Biochemist: The target is a bacterial DUF4160 domain-containing protein. Its site spans a helix, a strand and nearby loops, and the binder is an antibody Fv, numbered sequentially along each chain.

The target sequence is: MPTVLRLDGLRVVIYPADHRPAHVHVIGAEGEAVFVLNCPDGPPHLRESYGFSRHGELRILKELAAHLSVLCPKWSEIHGDF

The starting antibody is: VH: QVQLVQSGAEVKKPGASVKVSCKASGYTFLQYDINWMRQAPGQGLEWMGWIMPLVGKTTYADKFQGRVTFTLDTSISTAYMELSRLRSDDTAVYYCARLVLIDDEDDGDYWGQGTLVTVSS VL: DVVMTQSPLSLPVTLGQPASISCRSSQSLVDSGGDNLLHWYLQKPGQSPQLLIYLASKRASGVPDRFSGSGSGTDFTLKISRVEAEDVGVYYCMQIAHNPYTFGQGTKLEIK

Here is the predicted structure of the unmutated complex.
Amino acid sequence: MPTVLRLDGLRVVIYPADHRPAHVHVIGAEGEAVFVLNCPDGPPHLRESYGFSRHGELRILKELAAHLSVLCPKWSEIHGDF
Amino acid sequence: QVQLVQSGAEVKKPGASVKVSCKASGYTFLQYDINWMRQAPGQGLEWMGWIMPLVGKTTYADKFQGRVTFTLDTSISTAYMELSRLRSDDTAVYYCARLVLIDDEDDGDYWGQGTLVTVSS
Amino acid sequence: DVVMTQSPLSLPVTLGQPASISCRSSQSLVDSGGDNLLHWYLQKPGQSPQLLIYLASKRASGVPDRFSGSGSGTDFTLKISRVEAEDVGVYYCMQIAHNPYTFGQGTKLEIK
Repeated sequence: MPTVLRLDGLRVVIYPADHRPAHVHVIGAEGEAVFVLNCPDGPPHLRESYGFSRHGELRILKELAAHLSVLCPKWSEIHGDF
Repeated sequence: QVQLVQSGAEVKKPGASVKVSCKASGYTFLQYDINWMRQAPGQGLEWMGWIMPLVGKTTYADKFQGRVTFTLDTSISTAYMELSRLRSDDTAVYYCARLVLIDDEDDGDYWGQGTLVTVSS
Repeated sequence: DVVMTQSPLSLPVTLGQPASISCRSSQSLVDSGGDNLLHWYLQKPGQSPQLLIYLASKRASGVPDRFSGSGSGTDFTLKISRVEAEDVGVYYCMQIAHNPYTFGQGTKLEIK
């Protein structure tokens, strides 16, 4: 189960085959994007995006920043170092 | 307080290039996109694109693709718009702006004062 | 490109009376989160555009409560409950849902 967080129709995913720097894949009906978390303190930033509007990307960034206390430990559980 | 201050008016001939600067102050420059718009005299507004200061990623409206370049000097919190191969119909006031894109604590836009670029032979 | 159509294009109004401006988009401006990605601006003579309403219905900081925005999807309205002399200028709607961002043609509000 690679989904580590769900946000209003979006899945936040960490794959076992991913490697540093700490990042997440965000997948929704309109698109998919990759965000570098900059653990432990952030702020996250966009690495690549397909299908999302800039509004959508910024909304996701805000949500990721608010959930770093969950996301960074989950990355570390899977991959170790950020 | 947030402020965007643009470079002064320019007069150019067709075929030349122009580079407009936009100096930001009063906020963390890397945290917000800079958008560029223009307005021909007596006409409506037209969006040209944006630049993300943190990563340097740009988006250009298709109409300007290949003629416009957005750049940054992050050390002085300044964005630049360069438009090449100017035509008379590029005569316009050019604006930089920090636009509100999501509902957060910052609930307003900040626009530069505008830069008139006149292209005449 | 998303076409934004404003009506009316010219709006003479008597001081103290209400005014209403319509903006219609050629495509839906609602995103997956339910936000309507439409802004309203006023450009007073000789000035840069000033944000009035963002995300269809939210009033920007410092904007008087006589301004309100409503609508969803493709049909949006800006209302001024009581027009004042300082409200003169050109009003624009702008969509930020689709690349490129696009503006309506403008509505010139004048005191008659």

Structural biologist: Every structure and outcome here is a computational prediction, not a measurement. Initially, the heavy chain meets the target's strand and its helix around Arg54, while the light chain gathers around target His55. Each trial builds on the baseline, the best design so far.

Biochemist: What happens with heavy-chain aspartate 33 to tryptophan and light-chain leucine 37 to serine?

Structural biologist: The predicted effect is strongly negative. Asp33 in CDR-H1 normally forms a salt bridge with target Arg54, and Leu37 in CDR-L1 rests against target His55. The variant has no reliable pose, and either swap could be responsible.

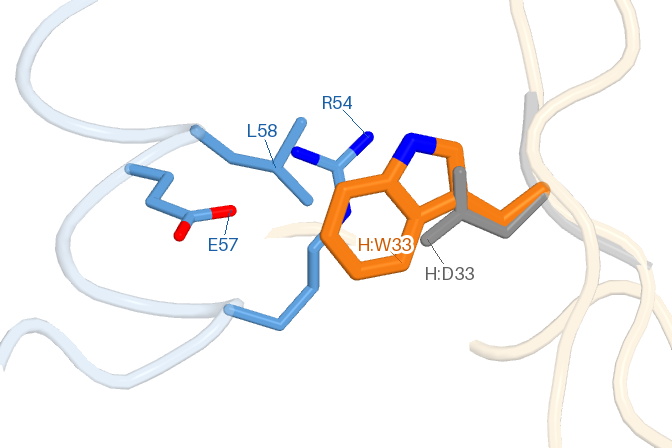
Heavy-chain aspartate 33 (gray) to tryptophan (orange) is overlaid on the baseline pose beside target Arg54, Glu57 and Leu58 (blue). The close-ups each come from a single predicted structure, whose polar contacts are dashed; some don't hold up in repeat predictions, and the text doesn't count them.

Biochemist: And heavy-chain aspartate 33 to tyrosine, with light-chain leucine 55 to threonine?

Structural biologist: Again the prediction is strongly negative, with no dependable pose. Leu55 in CDR-L2 only grazes target His55, so suspicion falls on replacing Arg54's acidic partner with a bulky, neutral ring.

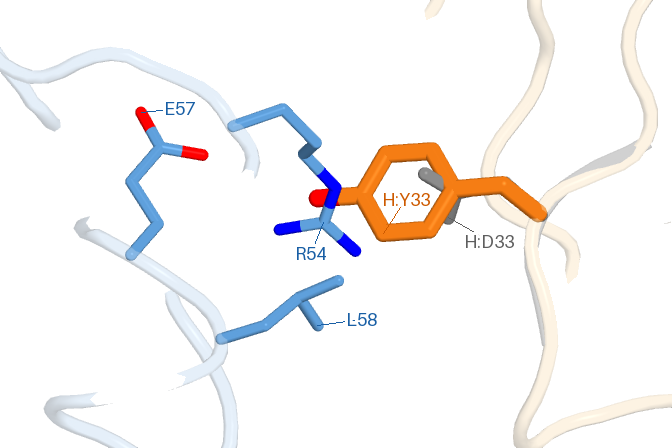
Heavy-chain aspartate 33 to tyrosine is overlaid on the baseline pose near target Arg54, Glu57 and Leu58.

Biochemist: What about heavy-chain methionine 52 to glutamate, with light-chain leucine 37 to glutamine?

Structural biologist: The predicted effect is neutral, so the baseline stays. Met52 in CDR-H2 lies against target Leu46 and Arg54, whereas Glu52 here only brushes Arg54. Gln37 preserves the packing against target His55.

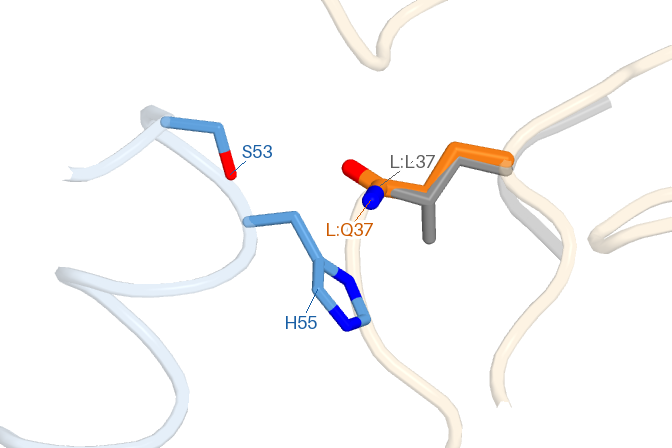
Light-chain leucine 37 to glutamine appears beside target Ser53 and His55.

Biochemist: In CDR-H3, heavy-chain leucine 101 to proline and aspartate 103 to isoleucine?

Structural biologist: Strongly negative, by prediction. Leu101 normally nestles against target Arg54 and Leu58, and positions 101 and 103 make backbone hydrogen bonds to target His55 and Lys62. Proline may distort the loop, but no trustworthy pose emerges to show it.

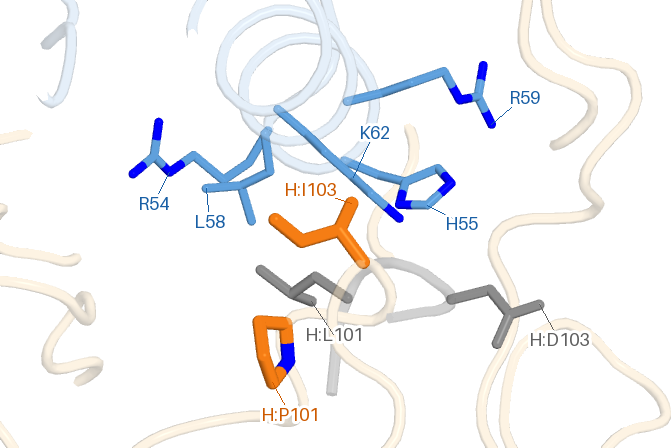
Heavy-chain leucine 101 to proline and aspartate 103 to isoleucine appear with target Arg54, His55, Leu58 and Lys62.

Biochemist: Heavy-chain leucine 30 to threonine?

Structural biologist: The prediction is neutral, and the swap is dropped. Neither side chain at this CDR-H1 position steadily touches the target.

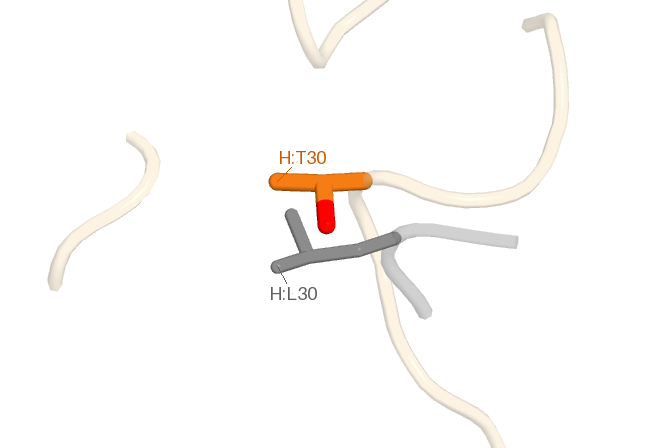
Heavy-chain leucine 30 to threonine has no target residue near enough to draw.

Biochemist: Suppose heavy-chain methionine 52 to glutamate comes with heavy-chain aspartate 107 to asparagine?

Structural biologist: The predicted effect is positive, and both enter the baseline. Glu52 gives up target Leu46 but packs against Arg54 and pairs with its charge. Position 107 in CDR-H3 has no lasting contact before or after. The salt bridge plausibly helps, though this trial cannot separate the swaps.

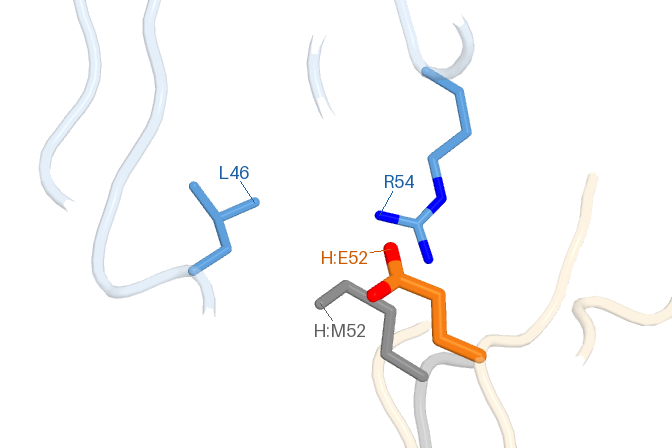
Heavy-chain methionine 52 to glutamate appears beside target Leu46 and Arg54.

Biochemist: How about heavy-chain leucine 101 to tryptophan and aspartate 103 to tryptophan?

Structural biologist: That pair's predicted effect is negative. Trp103 spreads along the target helix, but Trp101 keeps only target Leu58, the pose shifts, and heavy-chain Glu52 loses its bridge. The rings may be too bulky for the original fit.

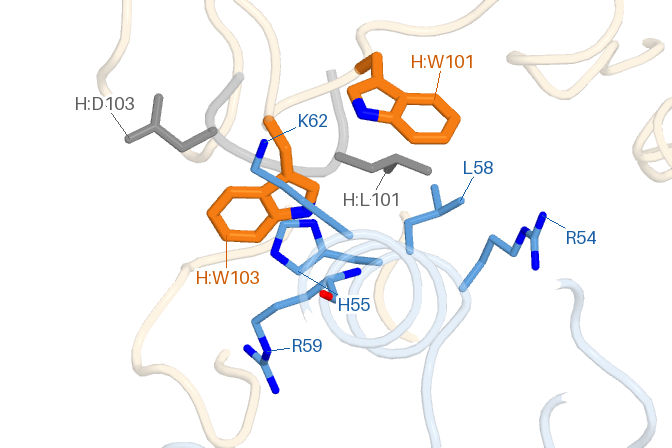
Heavy-chain leucine 101 to tryptophan and aspartate 103 to tryptophan appear with target Arg54, His55, Leu58, Arg59 and Lys62.

Biochemist: Heavy-chain lysine 57 to asparagine, in CDR-H2?

Structural biologist: It is predicted to be neutral and is not kept. Lys57 has no steady contact, while Asn57 hydrogen-bonds to the backbone of target Leu46. Losing the heavy-chain Glu52 bridge may offset that gain.

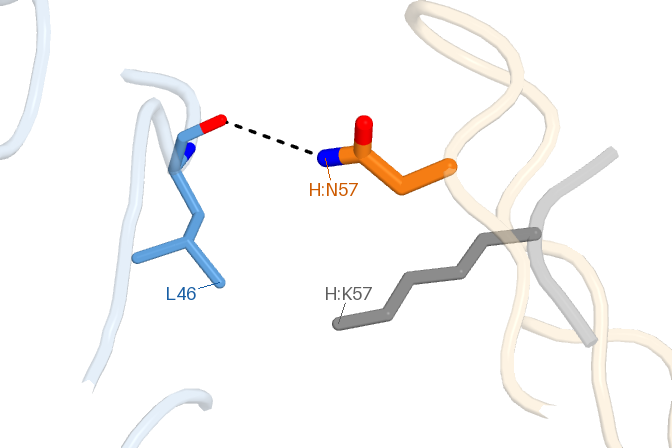
Heavy-chain lysine 57 to asparagine appears beside target Leu46.

Biochemist: And heavy-chain aspartate 33 to glutamate with leucine 101 to isoleucine?

Structural biologist: Another neutral prediction leaves the baseline unchanged. Glu33 retains the salt bridge to target Arg54, although heavy-chain Glu52 loses its own. Ile101 lacks the backbone hydrogen bond but covers target Arg54, His55 and Leu58. Conserving charge and aliphatic character seems sufficient.

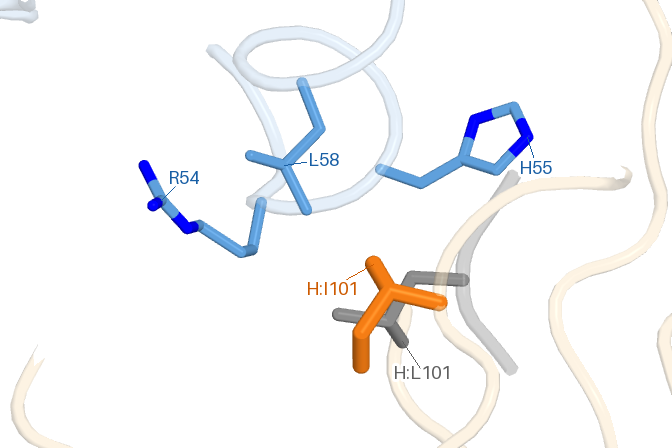
Heavy-chain leucine 101 to isoleucine appears with target Arg54, His55 and Leu58.

Biochemist: What does light-chain isoleucine 96 to tyrosine do in CDR-L3?

Structural biologist: Its predicted effect is positive, and it joins the baseline. Ile96 skims target Ser53, and Tyr96 skims His55 too. Heavy-chain CDR-H2 gains packing against target Pro43, His45 and Leu46 while losing the Glu52 bridge. The preceding trial shows those shifts without benefit, so the contacts leave this gain unexplained.

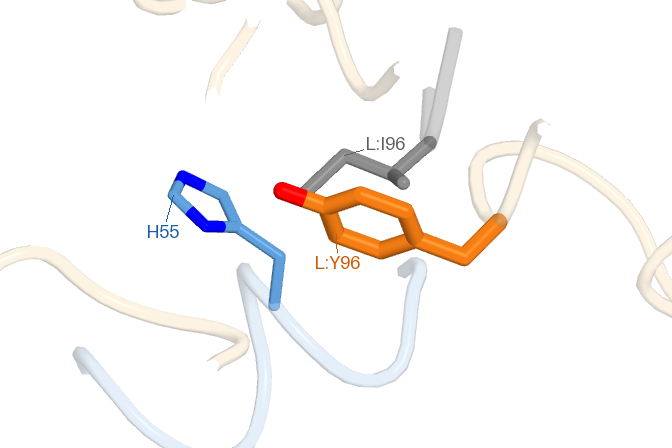
Light-chain isoleucine 96 to tyrosine appears near target His55.

Biochemist: Heavy-chain lysine 57 to tryptophan, with light-chain leucine 37 to threonine?

Structural biologist: The prediction is negative. Trp57 extends lysine's contact with target Leu46 to Arg47 and Glu48, and Thr37 still meets target His55, but heavy-chain Leu54 leaves target Pro43. These contacts reveal no clear cause.

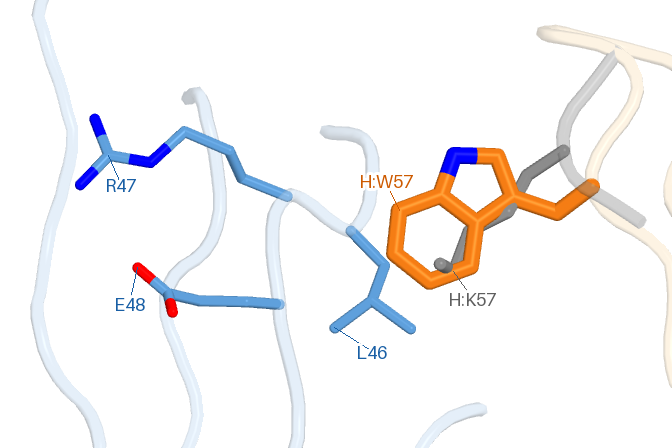
Heavy-chain lysine 57 to tryptophan appears beside target Leu46, Arg47 and Glu48.

Biochemist: Heavy-chain leucine 101 to lysine and aspartate 103 to serine?

Structural biologist: Together they have a negative predicted effect. Ser103 engages target Lys62 more closely, but Lys101 loses target Arg54 and His55, and heavy-chain Ile102 slips off target Leu58. A positive charge probably suits this basic helix poorly.

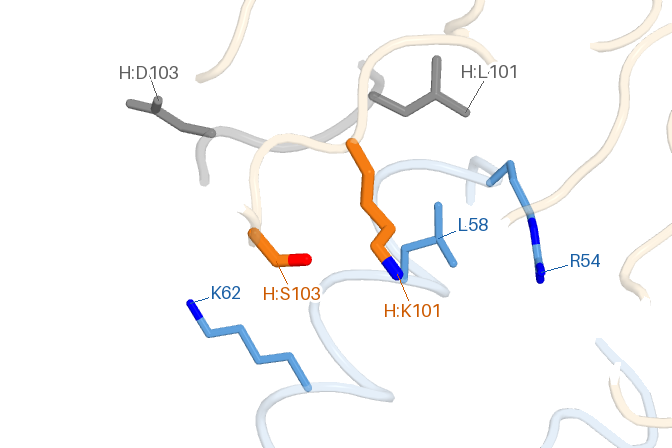
Heavy-chain leucine 101 to lysine and aspartate 103 to serine appear with target Arg54, Leu58 and Lys62.

Biochemist: What about heavy-chain lysine 57 to asparagine on this baseline?

Structural biologist: The predicted effect is again neutral, so lysine stays. Packing against target Leu46 gives way to a hydrogen bond with its backbone, apparently an even trade.

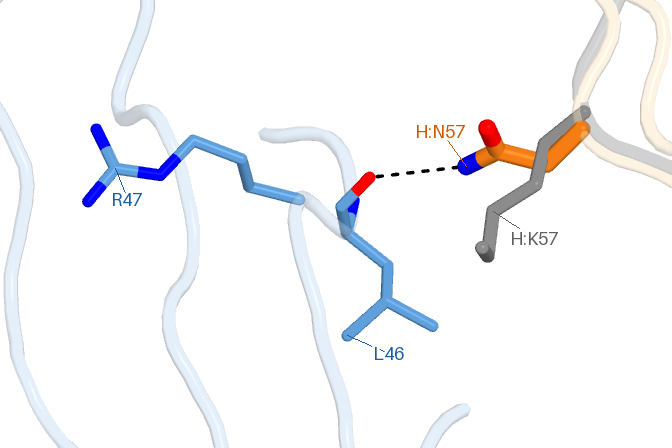
Heavy-chain lysine 57 to asparagine appears near target Leu46 and Arg47.

Biochemist: Heavy-chain aspartate 33 to isoleucine and leucine 54 to isoleucine?

Structural biologist: The prediction is strongly negative, without a credible pose. Leu54 normally leans on target Pro43 and His45, and altered branching could matter. However, every variant lacking the acid at 33 fares similarly, which implicates its bridge to target Arg54.

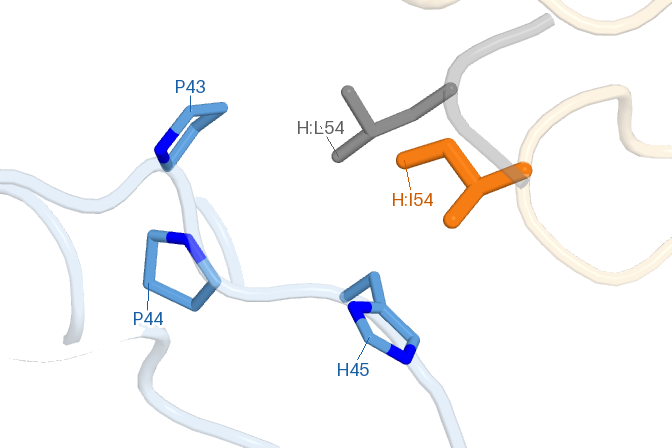
Heavy-chain leucine 54 to isoleucine appears with target Pro43, Pro44 and His45.

Biochemist: Heavy-chain aspartate 104 to glycine, with light-chain serine 32 to arginine?

Structural biologist: The predicted effect is neutral, and neither is kept. Gly104 forfeits a salt bridge to target Lys62, while Arg32 replaces serine's hydrogen bonds to target Glu30 with a salt bridge and reaches target Leu10 and Ala29. Loss and gain may cancel.

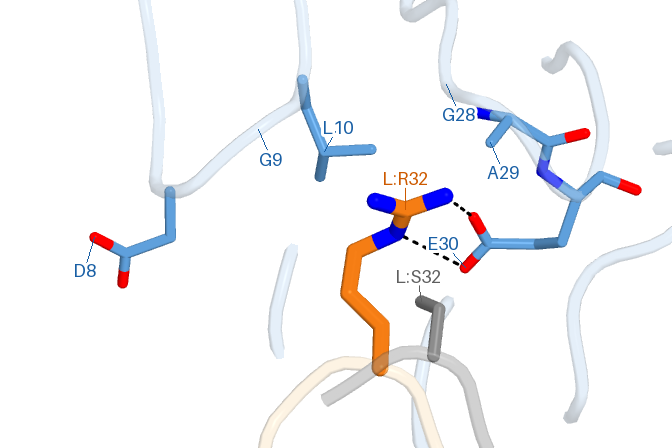
Light-chain serine 32 to arginine appears beside target Leu10, Ala29 and Glu30.

Biochemist: And light-chain glycine 33 to aspartate with asparagine 99 to lysine?

Structural biologist: A positive predicted effect carries both into the baseline. Where glycine has no stable contact, light-chain Asp33 hydrogen-bonds to target His55 and forms a salt bridge with Arg59. The heavy-chain Glu52 bridge also returns. Position 99 in CDR-L3 remains without a steady partner, so the new acid is the likelier contributor, though it is never tested alone.

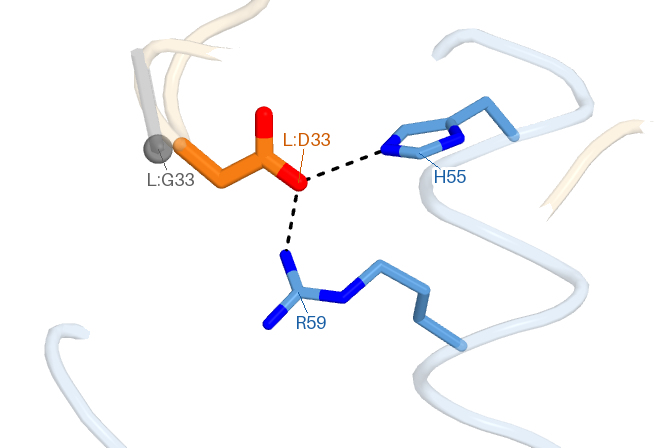
Light-chain glycine 33 to aspartate appears with target His55 and Arg59.

Biochemist: Heavy-chain isoleucine 102 to glutamate, with light-chain tyrosine 101 to glutamate?

Structural biologist: The predicted effect is strongly negative. Glu102 pairs with target Lys62 but surrenders isoleucine's packing against His55 and Arg59, and heavy-chain Glu52 and Asp104 lose their bridges. Light-chain position 101 hardly reaches target Arg54 either way. Lost hydrophobic coverage may be the cost, though removing tyrosine could also matter.

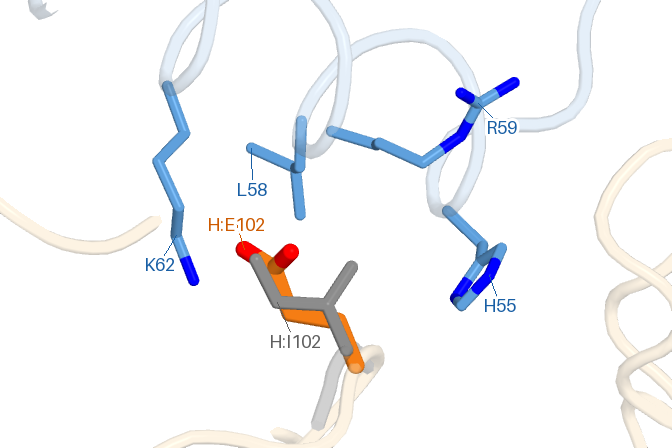
Heavy-chain isoleucine 102 to glutamate appears with target His55, Leu58, Arg59 and Lys62.

Biochemist: Which design comes out best?

Structural biologist: The one carrying heavy-chain Glu52 and Asn107 with light-chain Asp33, Tyr96 and Lys99. It is predicted to be far better than the start, with a confidently modelled interface.

Its sequence is: VH: QVQLVQSGAEVKKPGASVKVSCKASGYTFLQYDINWMRQAPGQGLEWMGWIEPLVGKTTYADKFQGRVTFTLDTSISTAYMELSRLRSDDTAVYYCARLVLIDDEDNGDYWGQGTLVTVSS VL: DVVMTQSPLSLPVTLGQPASISCRSSQSLVDSDGDNLLHWYLQKPGQSPQLLIYLASKRASGVPDRFSGSGSGTDFTLKISRVEAEDVGVYYCMQYAHKPYTFGQGTKLEIK

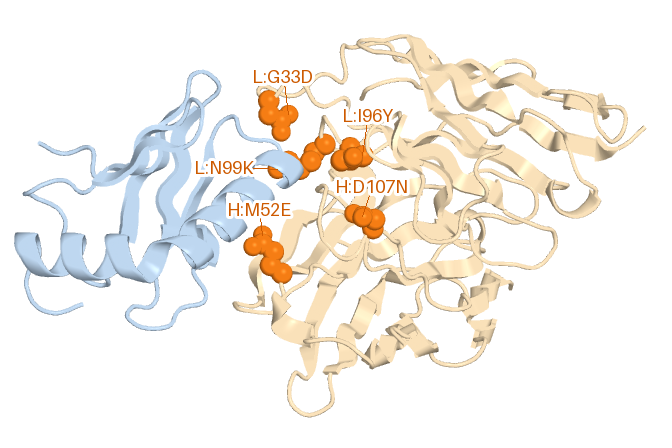
The final complex shows the target in pale blue, the antibody in pale orange and the changed side chains as orange spheres.

Biochemist: So what does this target want from a binder?

Structural biologist: The predictions favor aliphatic packing on its helix, surrounded by acids. On the heavy chain, that means aspartate or glutamate at 33 facing target Arg54, supported by Trp50 and perhaps Glu52, whose bridge comes and goes. Leucine or isoleucine at 101 and isoleucine at 102 cover target Leu58 and its neighbors, Asp104 meets target Lys62, and Leu54 and Val55 rest on target His45. Light-chain Asp31, Asp33, Asp35 and Leu37 surround target His55, with Asp33 also reaching Arg59, and tyrosine is preferred at light-chain 96.

Judging from paired swaps, the predictions disfavor removing the acid at heavy-chain 33, placing proline, tryptophan or lysine at heavy-chain 101, or putting glutamate at heavy-chain 102. Extra contacts alone do not promise better predicted binding.